Engineer: The target is an ArsR/SmtB family transcription factor from Polynucleobacter, and the site spans helices, strands and adjoining loops. The binder is a nanobody, numbered sequentially along its chain rather than by an antibody scheme.

Target sequence: MPKSAVLEVENTITDELVEEIAAVLKALSTPLRLRMVCELCTQPRTVSELIQIVGVRQTLVSQQLATLRELGIIDKRRDGTKMIYRIADENAIKIVSSLCEIYKN

Starting nanobody: QVQLVESGGGLVQPGGSLRLSCAASGFTFTIPAMGWYRQAPGKQRELVARFILGVFTDYADSVKGRFTISGDNAKNTVYLQMNSLKPEDTAVYYCNAYVFPRSWSGDDWNYWGQGTQVTVSS

How are the mutants compared?

Analyst: Each is built on the best design so far, the reference, and compared with it. All structures and binding effects are computed, not measured. The starting nanobody has no reliably predicted position on the target.

Engineer: What does Trp109Tyr do in the binder's CDR3?

Analyst: It ranks about level with the reference and is not kept. One aromatic side chain gives way to a smaller one, but neither design is placed well enough to assign contacts.

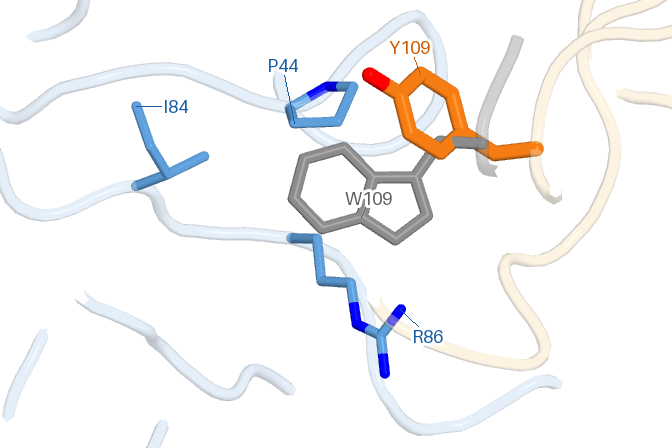
Trp109Tyr, with the old side chain in gray, the new one in orange, and target Pro44, Ile84 and Arg86 in blue. Dashes in these pictures mark polar contacts in a single prediction; the text counts only contacts that most of the models share.

Engineer: And Leu53Asp/Ser103Thr, in CDR2 and CDR3?

Analyst: That mutant is a poorer predicted binder. It trades a hydrophobic side chain for a charge and adds a methyl group at 103. The docking stays uncertain, and the two effects cannot be separated.

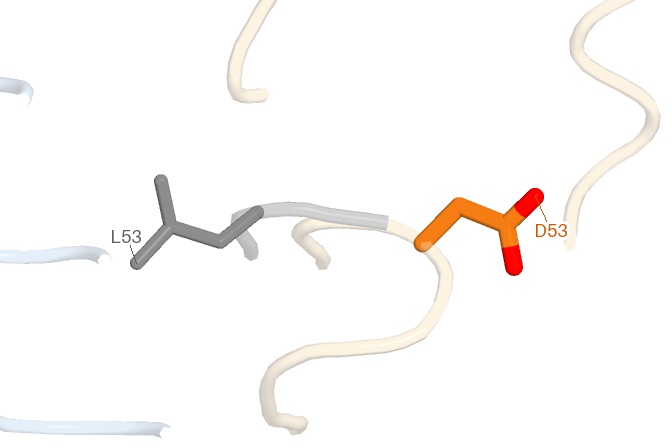
Leu53Asp, with the old binder laid onto the new pose and no target residue near enough to draw.

Engineer: What about Phe100Tyr in CDR3?

Analyst: It underperforms in silico. The ring only gains a hydroxyl, and there are no trustworthy contacts to explain the drop.

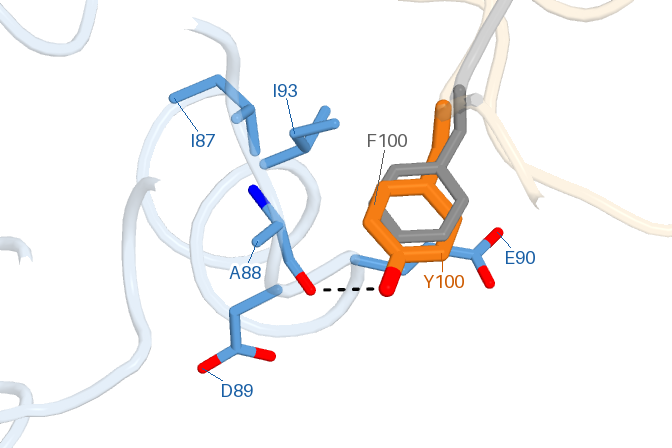
Phe100Tyr beside target Ile87, Ala88, Asp89, Glu90 and Ile93.

Engineer: How does Leu53Val fare?

Analyst: It ranks lower. Valine keeps this CDR2 position hydrophobic but is shorter and branches nearer the backbone. Reach or shape may matter, though the binding geometry remains unresolved.

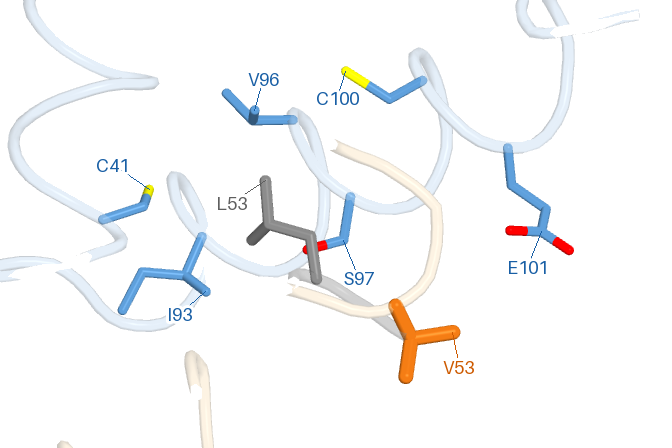
Leu53Val with target Cys41, Ile93, Val96, Ser97, Cys100 and Glu101.

Engineer: And Ser105Gln in CDR3?

Analyst: Predicted binding is essentially unchanged, so serine stays. A longer polar side chain leaves the nanobody's placement in doubt.

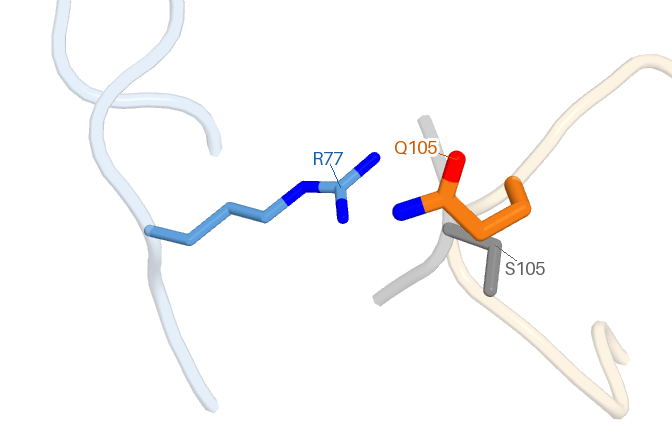
Ser105Gln near target Arg77.

Engineer: What happens with Leu53Thr?

Analyst: It is computed to be unfavorable. Threonine, like valine, is short and branched, which again hints that leucine's shape is useful. No dependable complex is available to confirm that.

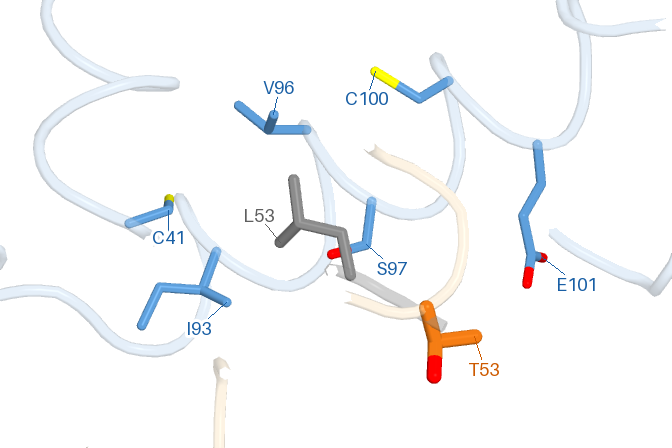
Leu53Thr with target Cys41, Ile93, Val96, Ser97, Cys100 and Glu101.

Engineer: What about Val55Ala/Pro101Val, in CDR2 and CDR3?

Analyst: The pair is predicted to boost binding greatly, and this mutant becomes the reference. The nanobody now takes a credible position. Its Ala55 rests against target Cys100 and Lys104, while the backbone of its Val101 hydrogen-bonds to target Arg86, on a strand.

Alanine may fit where valine is too bulky. Removing proline frees a backbone NH and loosens the loop, which may help it meet the strand. Either replacement, or both, could account for the gain.

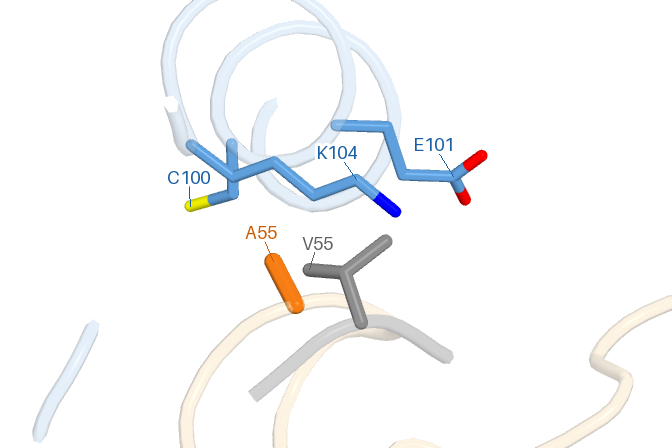
Val55Ala beside target Cys100, Glu101 and Lys104.

Engineer: How does Trp109Tyr behave on this reference?

Analyst: It again ranks about the same, and tryptophan stays. Either ring lies against target Pro44, suggesting that a smaller aromatic face is enough. Binder Trp104 loses contact with target Asp75 at no evident cost.

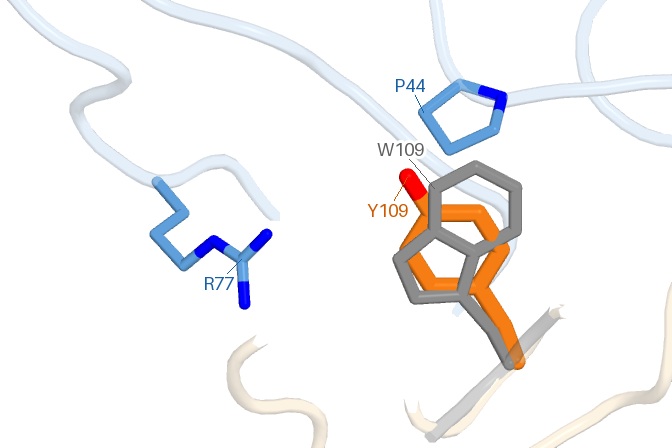
Trp109Tyr near target Pro44 and Arg77.

Engineer: And Phe100Leu/Val101Lys, together in CDR3?

Analyst: This is a far poorer predicted binder. In the reference, Phe100 nestles against target Ala88, Asp89, Glu90 and Ile93, and Val101 bonds through its backbone to target Arg86. The mutant can no longer be placed reliably. Leucine may cover that patch less well than a ring, or lysine may be repelled by the arginine; neither is tested alone.

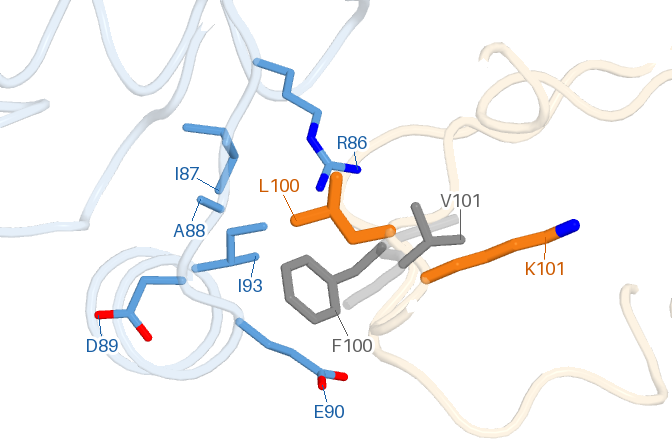
Phe100Leu/Val101Lys with target Arg86 through Glu90 and Ile93.

Engineer: What does Pro32Glu/Gly54Thr do, in CDR1 and CDR2?

Analyst: It ranks far lower, and the docking becomes uncertain. Before the change, Pro32 sits against target Cys41 and Ile93, while Gly54 only grazes target Glu101 and Lys104. Glutamate plausibly puts a charge on a nonpolar patch, and threonine may crowd or strain its loop. The responsibility could lie with either.

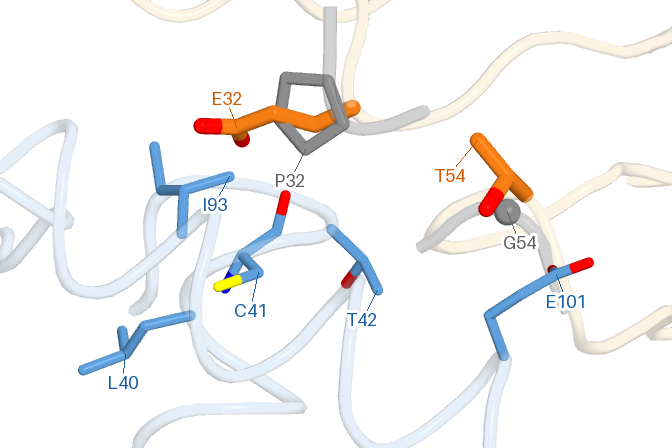
Pro32Glu/Gly54Thr with target Leu40, Cys41, Thr42, Ile93 and Glu101.

Engineer: How about Leu53Asn?

Analyst: It is predicted to diminish binding sharply. Leu53 lies among target Cys38, Cys41, Val96, Ser97 and Cys100, a largely nonpolar surface formed by helices. With asparagine, no convincing complex remains. Since asparagine is similar in size but polar, and valine and threonine fall short in the starting design, the position appears to need both hydrophobicity and reach.

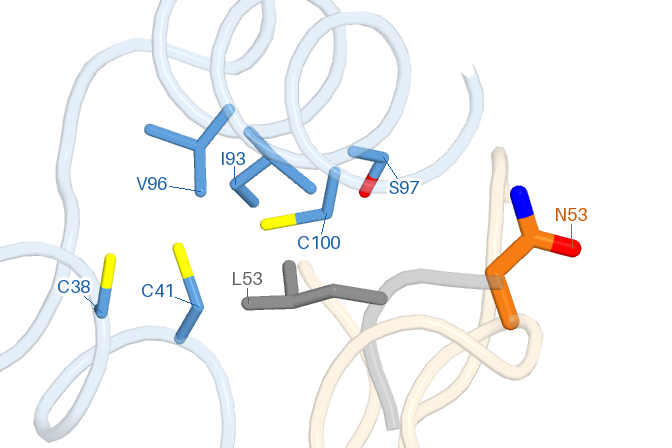
Leu53Asn among target Cys38, Cys41, Ile93, Val96, Ser97 and Cys100.

Engineer: And Tyr98His, at the base of CDR3?

Analyst: It outperforms the reference in silico and is carried forward. Tyrosine leans on target Cys41, Thr42, Gln43 and Pro44. Histidine keeps the Gln43 contact and hydrogen-bonds to the backbone of Thr42, so a compact polar ring may suit this spot, where a helix runs into a loop.

Elsewhere, binder Trp109 gains contact with target Gln43, binder Arg50 loses its hydrogen bond to the target's Thr42 backbone, and binder Trp104 leaves target Asp75. The gain may reflect the balance of these shifts.

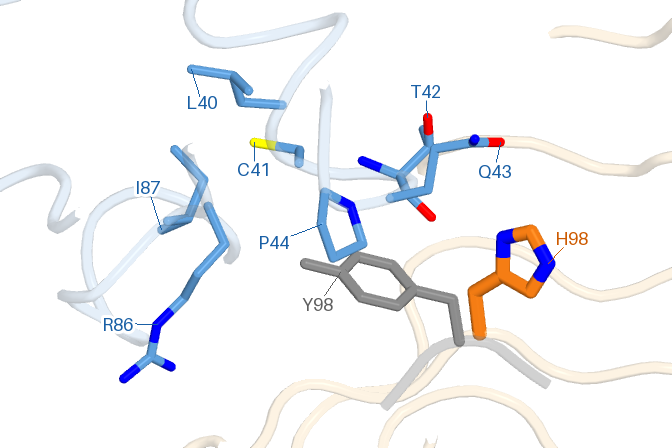
Tyr98His with target Leu40 through Pro44, Arg86 and Ile87.

Engineer: What happens with Trp109Glu?

Analyst: It is computed to be strongly unfavorable. Tryptophan covers target Gln43 and Pro44, whereas glutamate merely brushes Pro44 and Arg86. Binder His98 gains packing against target Thr42, but other links disappear: binder Phe29 to target Glu90, binder Trp104 to target Pro44, and the backbone hydrogen bond from binder Gly106 to target Arg77. Because tyrosine is tolerated here, an aromatic face seems to matter more than a charge complementary to the nearby arginine.

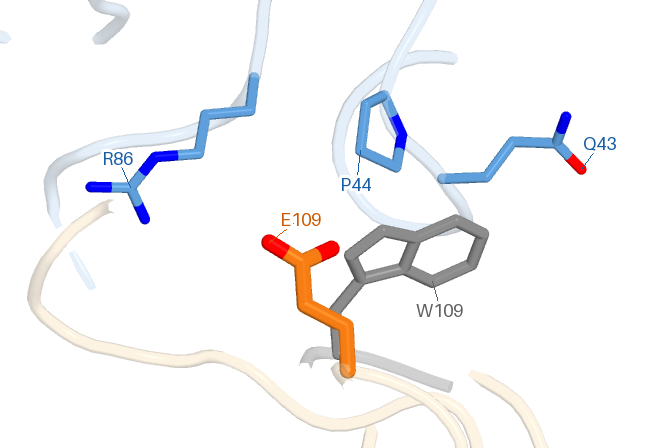
Trp109Glu beside target Gln43, Pro44 and Arg86.

Engineer: What about Thr30Phe in CDR1?

Analyst: The mutant ranks lower. Thr30 touches target Glu90 and Ile93 and hydrogen-bonds to Glu90 through both backbone and side chain. Phenylalanine retains the backbone bond and meets target Ile93 and Ser97, but has no hydroxyl for the other bond, which probably contributes to the drop. Binder Ile52 also parts from target Thr42. New contacts from binder Ala55 to target Glu101 and binder Trp104 to target Asp75 do not appear to compensate.

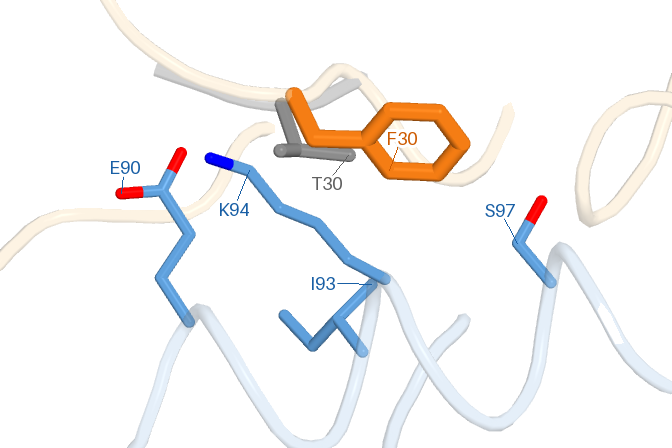
Thr30Phe with target Glu90, Ile93, Lys94 and Ser97.

Engineer: And Phe56Leu in CDR2?

Analyst: It is a better predicted binder and becomes the reference. Both side chains touch target Cys100, and binder Ala55 now reaches target Glu101. However, hydrogen bonds from binder Asn73 to target Glu101 and from the binder's Gly106 backbone to target Arg77 are lost, and binder Arg50 approaches the like-charged target Arg45. The contacts do not readily explain the improvement.

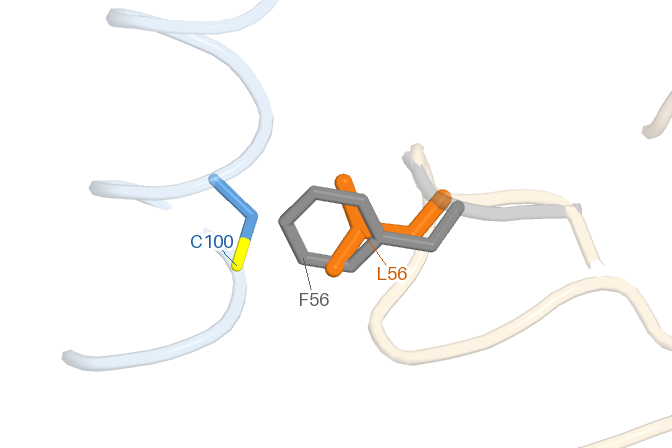
Phe56Leu beside target Cys100.

Engineer: How does Ala33Leu/Phe100Met fare, in CDR1 and CDR3?

Analyst: It underperforms by a wide margin in silico and has no dependable placement. In the reference, Ala33 sits against target Thr42, where leucine may not fit. Flexible methionine may also be a poor substitute for the ring against target Ala88, Asp89, Glu90 and Ile93. The pairing leaves the cause open.

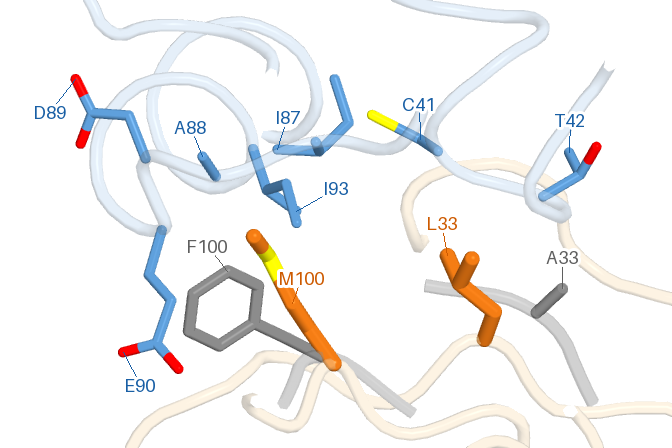
Ala33Leu/Phe100Met with target Cys41, Thr42, Ile87 through Glu90 and Ile93.

Engineer: Which design comes out best overall?

Analyst: The one carrying Val55Ala/Phe56Leu/Tyr98His/Pro101Val. It ranks far higher than the start, and its interface is predicted with confidence.

Final nanobody: QVQLVESGGGLVQPGGSLRLSCAASGFTFTIPAMGWYRQAPGKQRELVARFILGALTDYADSVKGRFTISGDNAKNTVYLQMNSLKPEDTAVYYCNAHVFVRSWSGDDWNYWGQGTQVTVSS

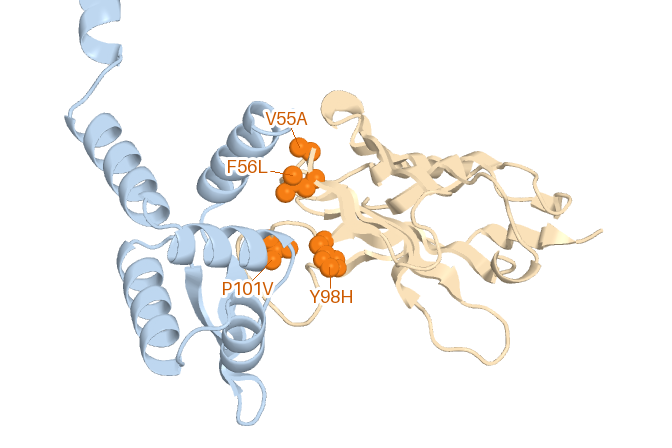
The whole final complex, with the target in pale blue, the binder in pale orange and the side chains that differ from the start as orange spheres.

Engineer: So what does this target want from a binder?

Analyst: Against the helices, the predictions favor a nonpolar side chain with leucine's reach at binder position 53, leucine over phenylalanine at 56, and a hydroxyl at 30 to bond with target Glu90. In CDR3, they favor histidine at 98 for the target's Thr42 backbone and an aromatic ring at 109 over target Pro44. Small Ala55 and Val101, whose backbone bonds to target Arg86, are favored as a pair.

Binder Pro32, Ala33 and Phe100 also carry the modelled interface, though the evidence for keeping them comes mostly from paired replacements. Binder Arg102 adds a backbone bond to target Arg86, and binder Trp104 spans target Pro44, Lys76, Arg77, Ile84 and Arg86; neither position is varied.

The predictions argue against short or polar residues at binder position 53, glutamate at 109 and phenylalanine at 30. With less certainty, they also discourage charges at 32 or 101, added bulk at 33 or 54, and giving up phenylalanine at 100.